Interviewer: The starting design is an 89-residue minibinder against archaeal 50S ribosomal protein L29.

The target sequence is: MGLIREKVWSTDAPTYDRTWVEIEALLEQAVQEMKTQHAKYKLRKLTGPKADKMRALMKYTRAKAVVETLRWTIGVRGQMSPLDEPLRS

The starting binder is: HLREQAEAVIRYIESSVALYLRYIREFREAAREELRRLRGDPETPRSPAKRAEIRELEQDLREAAREQREWLAFAEAFKAFHRGIVAAS

Co-folded model of the target and the binder:
């Protein structure tokens, strides 16, 4: 805990240490992109050019990975501050 | 323990990258096939809709290349972060 806590939560890692506001904004954007592309995939998988279906699927896959990795990252950081609201999708 | 969580995140990212690379490859194949079909169709010069489809596919291919570079760089940085947790555990 000590080493990992000090490394992860150090206030002097500004180049790669995003604020809660920035993390929440990226997560929200990724969740909306994931939902949008998933809906497009479902609509396009039965009709239309194969390229349209695959474009949606690749974008969905990327957005989903961003969402899940950010939730894991937030969960690790959130363990140090139980008074914050739980992080969800 | 944080070591185990970090190892799981690394495996997840690697799996997500592999899936994404499969889907973007399939997208490129489908998009190039559709481009060949549209470009070979003698009606295309007289169809604004088909010309627009060509421009959209070409833009999608350029955007996918940029998105791939950005996502792979993010994935490597995120894995490096979690490898640091593993090493410190």
């Amino acid at each position: 805990m000590g080493l990992i806590r000090e490394k992860v939560w150090s206030t002097d890692a500004p180049t790669y240490d995003r604020t809660w506001v920035e993390i929440e904004a990226l997560l929200e954007q990724a969740v909306q992109e994931m939902k949008t592309q998933h809906a497009k995939y479902k609509l396009r998988k039965l009709t239309g050019p194969k390229a349209d279906k695959m474009r949606a699927l690749m974008k969905y896959t990327r957005a989903k990975a961003v969402v899940e990795t950010l939730r894991w990252t937030i969960g690790v950081r959130g363990q140090m501050s139980p008074l914050d609201e739980p992080l969800r999708s | 323990h944080l070591r185990e969580q970090a190892e799981a995140v690394i495996r997840y990212i690697e799996s997500s990258v592999a899936l994404y690379l499969r889907y973007i490859r399939e997208f490129r194949e489908a998009a190039r096939e559709e481009l060949r079909r549209l470009r070979g169709d003698p009606e295309t010069p007289r169809s604004p809709a088909k010309r627009a489809e060509i421009r959209e596919l070409e833009q999608d291919l350029r955007e996918a290349a940029r998105e791939q570079r950005e996502w792979l760089a993010f994935a490597e940085a995120f894995k490096a972060f979690h490898r640091g947790i593993v090493a410190a555990s």

How does it sit on the target?

Designer: Every structure and outcome here is a computed prediction, and none rests on a binding measurement. The binder lays two helices along a helical stretch of the target. On the first, Y20, Y23, I24 and F27 surround target M58, while V9, Y12 and I13 cover the region from target A65 to W72. On the second, W71 and F78 add aromatic contacts, and the acidic D60, E63 and E67 form salt bridges with target R55.

Interviewer: What does I24A, in the binder's first helix, do?

Designer: It gives a large predicted gain and becomes the working design. Alanine still rests against target M58, as isoleucine does, but the pose shifts. Binder F74 now meets target P14, and binder F81 meets target Y16, while binder Y23 leaves target T61 and binder D60 parts from target R55. The branched isoleucine may be too bulky here, with a small methyl group letting the helices settle more favorably.

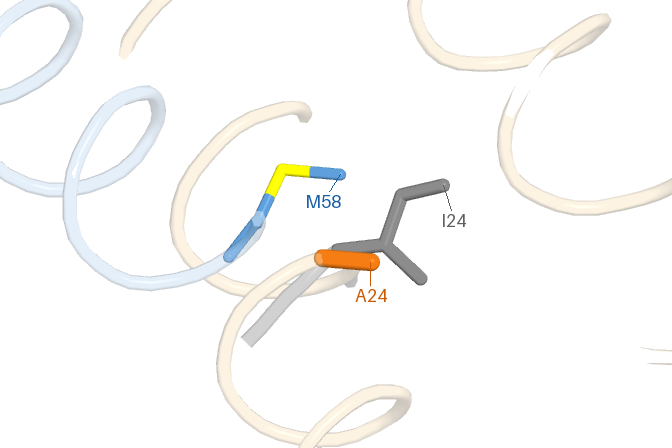
Binder replacement I24A beside target M58, with the old binder laid onto the new pose, the old side chain gray, the new one orange and target residues blue. Only one of the repeated predictions is pictured each time, with dashes for its possible hydrogen bonds; some don't hold up in repeat predictions, and the text doesn't count them.

Interviewer: With A24 in place, what about F81W in the second helix?

Designer: It scores about level with the working design and is not kept. Tryptophan retains phenylalanine's contact with target Y16 and also reaches target T73, but the larger ring brings no evident benefit.

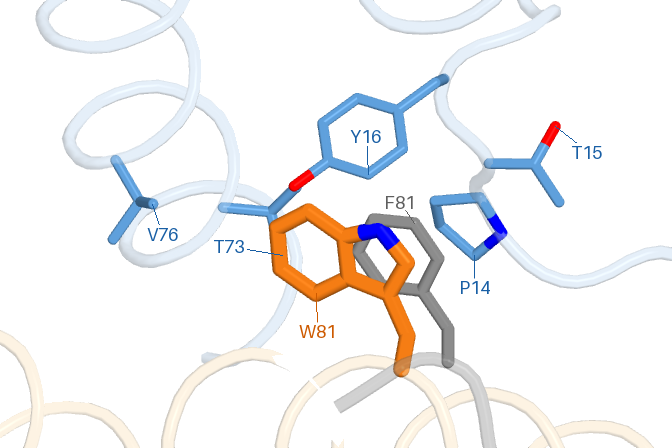
Binder replacement F81W with target P14, T15, Y16, T73 and V76.

Interviewer: And R66Q, on the same helix?

Designer: Predicted binding is essentially unchanged, so arginine stays. It only grazes target R5 and E6, and the neutral glutamine finds no lasting partner. Binder F81 also loses target Y16, at no apparent cost.

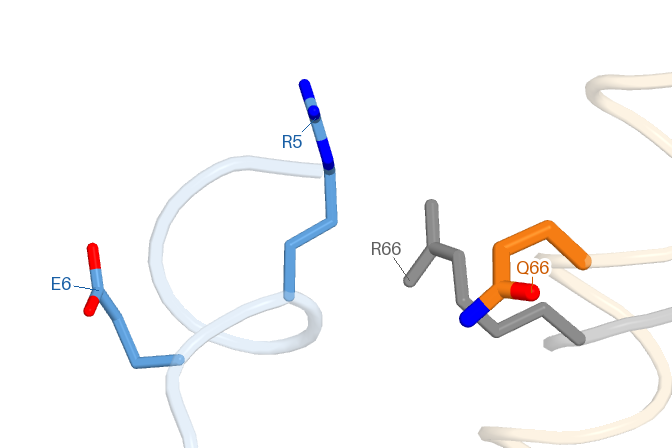
Binder replacement R66Q with target R5 and E6.

Interviewer: What happens with an aromatic ring there, R66Y?

Designer: The predicted effect is again neutral, and the working design stands. Tyrosine gives up arginine's faint contact with target R5 and E6 without finding a surface of its own. Binder F81 again separates from target Y16.

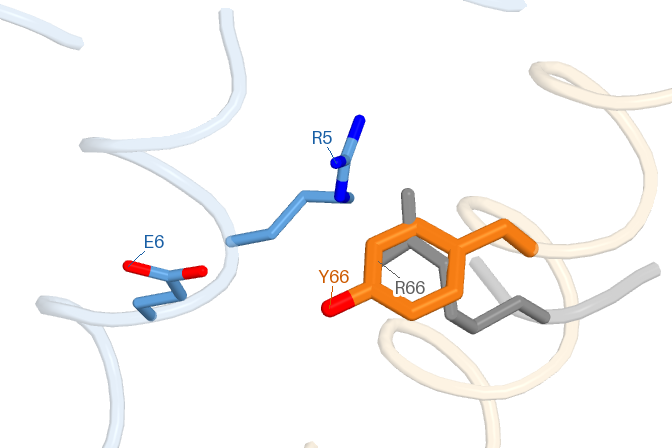
Binder replacement R66Y with target R5 and E6.

Interviewer: E67D shortens an acidic side chain in the second helix. How does that mutant fare?

Designer: It scores about the same and is not carried forward. Glutamate pairs with target R55, whereas aspartate lies against target R62 and forms its salt bridge there. Binder D60 takes over target R55, and binder E63 pairs with target K59. This basic patch seems to accept more than one arrangement of acids.

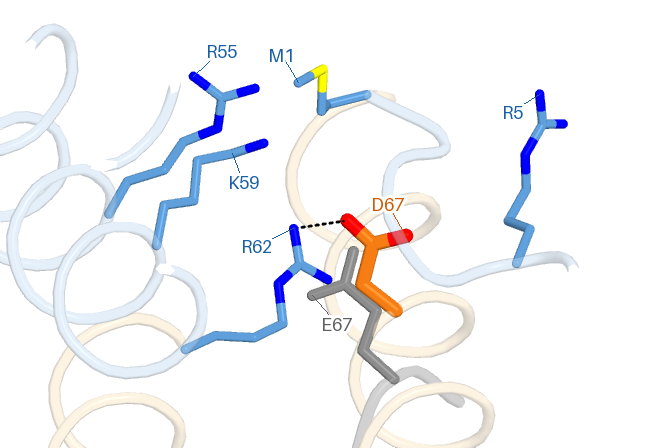
Binder replacement E67D with target residues including R55, K59 and R62.

Interviewer: What about removing a charge one turn away, with E63Q?

Designer: There is no clear predicted gain or loss, so glutamate remains. Its salt bridge with target R55 gives way to a glancing contact from glutamine. Binder D60 pairs with that arginine instead, which may compensate.

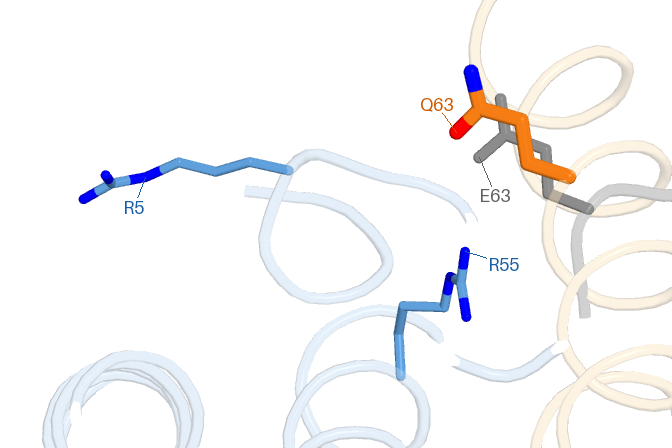
Binder replacement E63Q with target R5 and R55.

Interviewer: How does E70L, further along that helix, compare?

Designer: It ties with the working design, near enough, and is set aside. Glutamate only brushes target W9, and leucine, although hydrophobic, settles against nothing on the target. Binder F74 loses its contact with target P14.

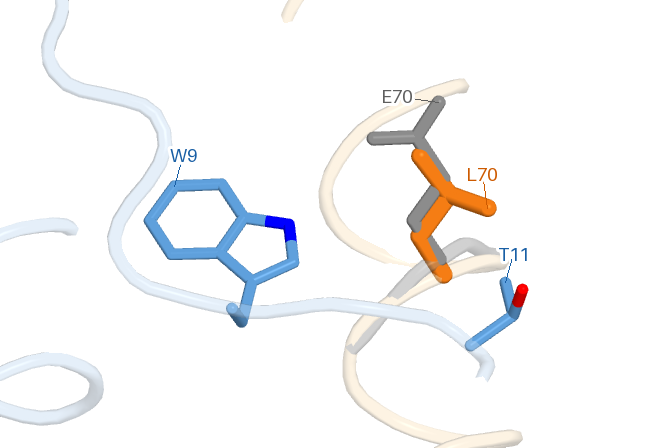
Binder replacement E70L with target W9 and T11.

Interviewer: Back at binder position 63, what does E63G do?

Designer: Predicted binding hardly moves, and glycine is not adopted. The salt bridge to target R55 goes, as do the contacts of binder Q5 with target W72 and binder F74 with target P14. Binder H82 gains a hydrogen bond to target T73. Glycine generally destabilizes helices, but no net penalty shows here.

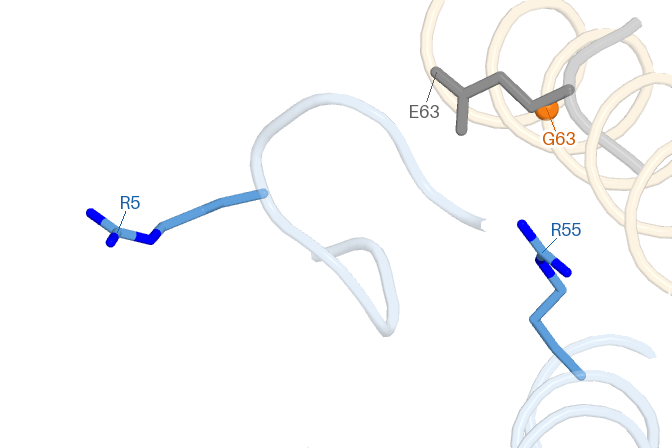
Binder replacement E63G with target R5 and R55.

Interviewer: And E67Y, exchanging an acid in the second helix for a ring?

Designer: That mutant scores far below the working design and is dropped. Tyrosine leans on target R62 but cannot replace glutamate's salt bridge with target R55, and binder W71 loses target V66. Binder D60 picks up target R55 without rescuing the result. The likely cost is lost negative charge beside a basic patch, perhaps compounded by the ring disturbing nearby packing.

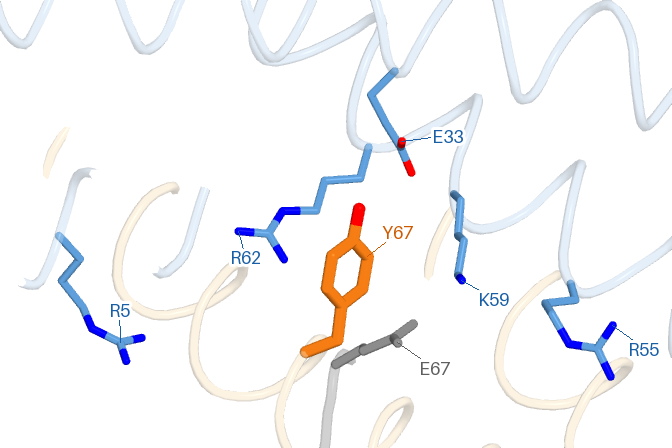
Binder replacement E67Y with target residues including R55, K59 and R62.

Interviewer: What is the prediction for its neighbor, with R66W?

Designer: No appreciable change, so the working design holds. Arginine's light touch on target R5 and E6 disappears, tryptophan makes no stable contact, and binder F81 leaves target Y16. With glutamine and tyrosine behaving alike, this position looks peripheral.

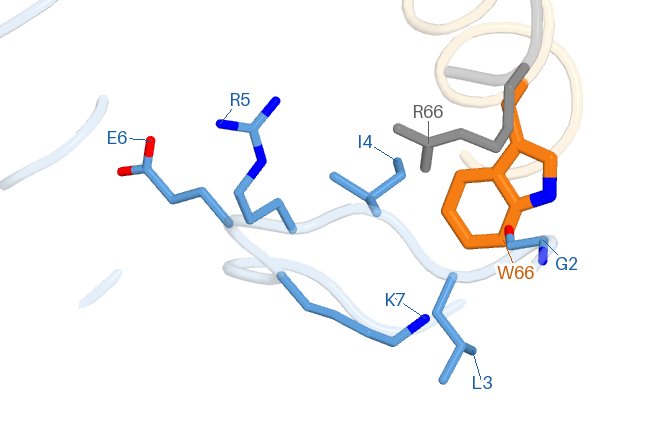
Binder replacement R66W with the target stretch from G2 to K7.

Interviewer: W71Y puts a smaller aromatic residue in the second helix. What follows?

Designer: It is predicted to bind about as tightly, and tryptophan is retained. Tryptophan spans target R62, A65 and V66, while tyrosine keeps only R62. The contacts do not explain why that smaller footprint costs nothing noticeable.

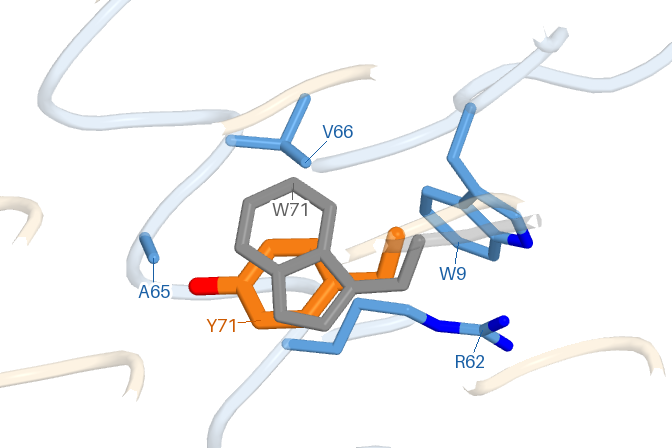
Binder replacement W71Y with target W9, R62, A65 and V66.

Interviewer: And H82N, toward the end of that helix?

Designer: The predicted effect is negligible, and histidine stays. It skims target Y16 and T73, whereas asparagine skims only T73. Binder F74 and F81 lose target P14 and Y16, respectively, which suggests that those contacts are dispensable.

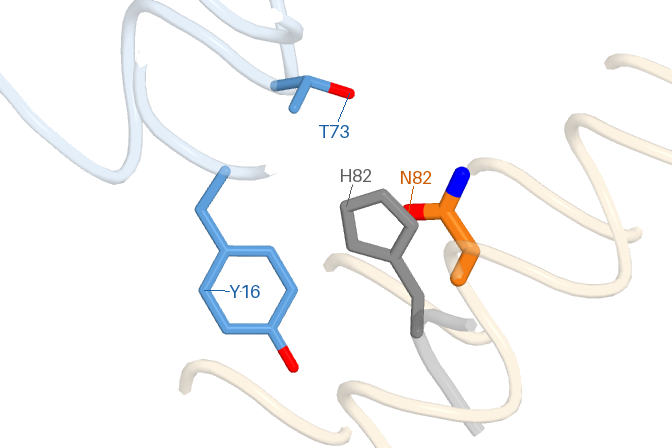
Binder replacement H82N with target Y16 and T73.

Interviewer: What does trimming binder position 67 with E67A do?

Designer: It is predicted to diminish binding, so glutamate is kept. Alanine loses the salt bridge to target R55 and scarcely reaches target R62. Binder D60 engages target R55, as it does with aspartate or tyrosine at position 67. Of these replacements only aspartate holds level, so negative charge at this position appears to matter.

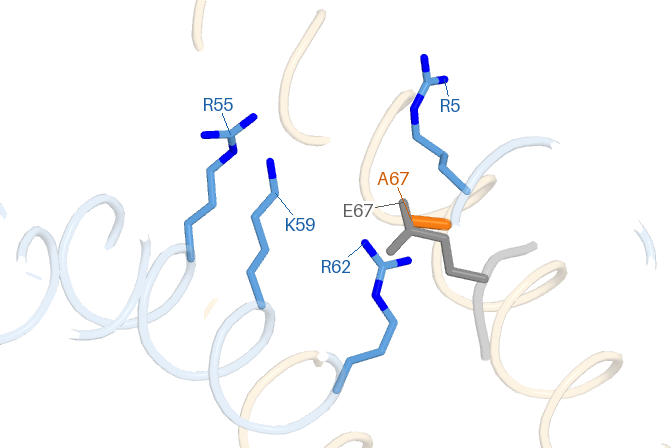
Binder replacement E67A with target R5, R55, K59 and R62.

Interviewer: Over on the first helix, how does Y12V fare?

Designer: The predicted effect is negative, and the mutant is discarded. In the working design, tyrosine lies across target A65, E68 and P82, but valine reaches only P82. Binder V9 gains a contact with target T69, evidently too little to compensate. A short, branched side chain probably cannot cover the surface that the ring does.

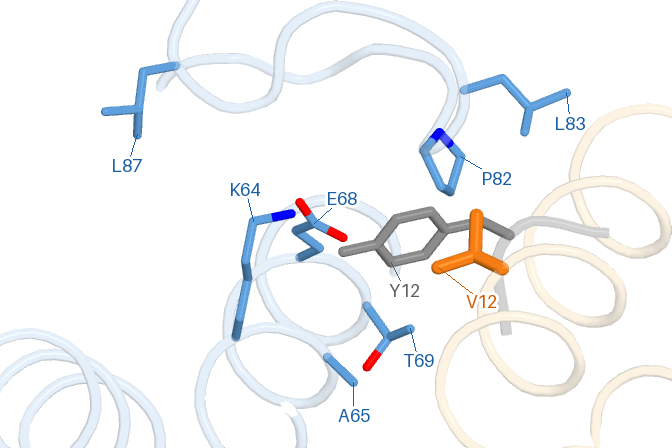
Binder replacement Y12V with target residues including A65, E68, T69 and P82.

Interviewer: What about E63A in the second helix?

Designer: It scores on a par with the working design, which stays as it is. Alanine cannot keep the salt bridge with target R55, and binder D60 steps in. Since glutamine, glycine and alanine are all tolerated, the charge at binder position 63 seems optional.

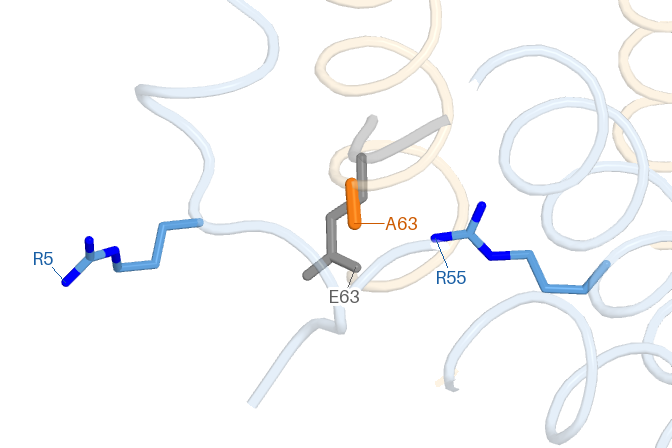
Binder replacement E63A with target R5 and R55.

Interviewer: And adding bulk further along, with A77V?

Designer: Predicted binding stays much the same, so alanine remains. It sits at the edge of contact with target A13, and the larger valine makes no persistent contact at all. Binder F74 also slips off target P14.

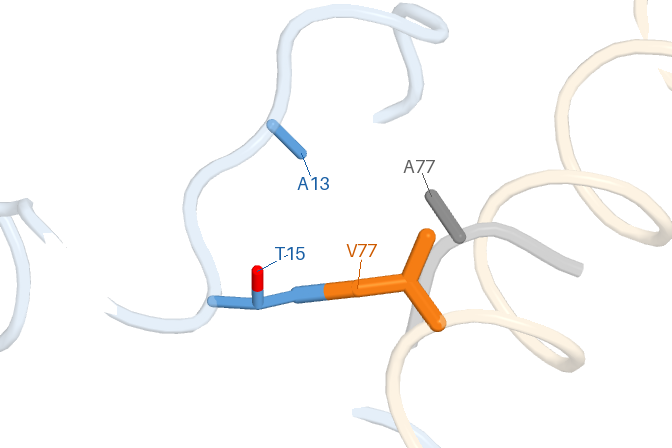
Binder replacement A77V with target A13 and T15.

Interviewer: What comes of R11M in the first helix?

Designer: Neither a predicted gain nor a loss, and it is not kept. Arginine has only a marginal contact with target L83, and methionine finds no steady partner. Binder F74 and F81 again let go of target P14 and Y16 without evident harm.

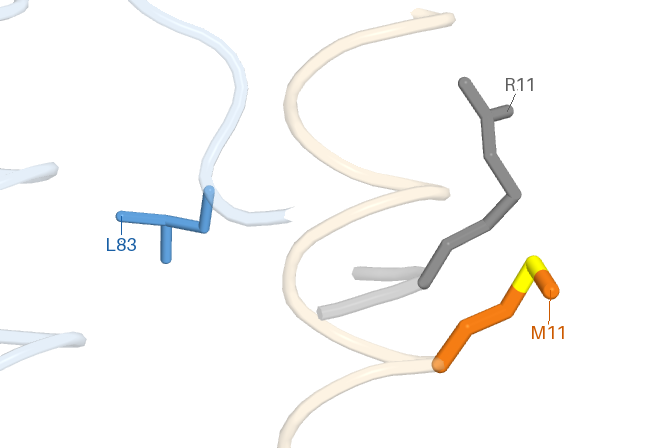
Binder replacement R11M with target L83.

Interviewer: E53R reverses a charge in the second helix. How does it compare?

Designer: It is predicted to boost binding, and it joins I24A in the working design. Glutamate has no regular partner on the target, whereas arginine forms a salt bridge with target D52. The pose shifts too, bringing binder A64 against target M58 and taking binder F74 away from target P14. A long, positive side chain plausibly suits this acidic spot, though the repositioning may also contribute.

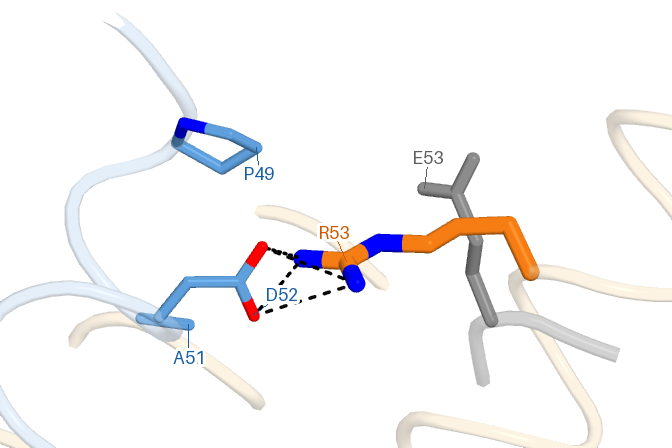
Binder replacement E53R with target P49, A51 and D52.

Interviewer: On that background, what does E63D in the same helix do?

Designer: It scores about even with the new working design and is left out. In this pose glutamate already makes only slight contact with target R55, and aspartate does likewise. Binder A64 loses target M58 with little consequence.

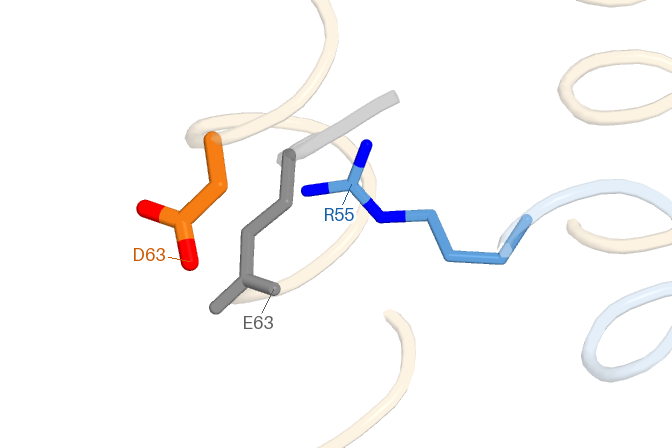
Binder replacement E63D with target R55.

Interviewer: Which design comes out best overall?

Designer: I24A/E53R, which scores far above the start and has a confidently predicted interface.

Its sequence is: HLREQAEAVIRYIESSVALYLRYAREFREAAREELRRLRGDPETPRSPAKRARIRELEQDLREAAREQREWLAFAEAFKAFHRGIVAAS

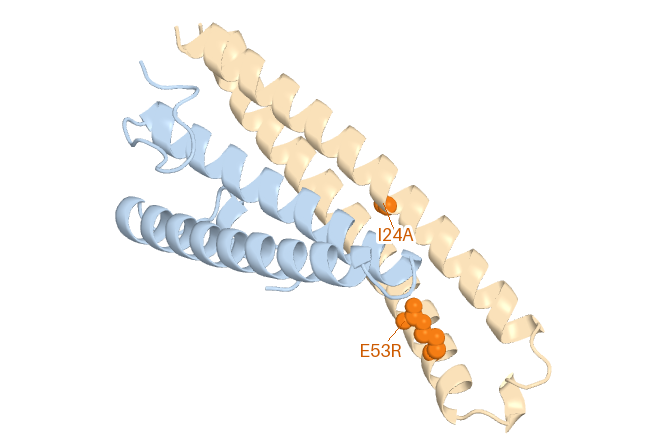
The whole final complex, with the target pale blue, the binder pale orange and the changed binder side chains, A24 and R53, as orange spheres.

Interviewer: So what does this target want from a binder?

Designer: The predictions favor a largely aromatic face along the target helix. Binder Y20, Y23 and F27 gather around target M58, binder W71 covers target R62, A65 and V66, and binder F78 meets target W9, T69 and L70. Of these, only position 71 is varied, and it tolerates tyrosine, so the others' importance is inferred from contacts alone. Within that face, small alanine is strongly favored over isoleucine at binder position 24, while position 12 does better with tyrosine's broad ring over target A65 and E68.

They also favor charges matched to the local surface: arginine at binder position 53 opposite target D52, and either glutamate or aspartate at binder position 67 beside target R55 and R62. The replacements at binder positions 11, 63, 66, 70, 77, 81 and 82 make little difference, even when they add hydrophobic surface. What the predictions advise avoiding is branched bulk at binder position 24, shrinking the ring at 12 to valine, and losing the acid at 67, especially to a bulky tyrosine.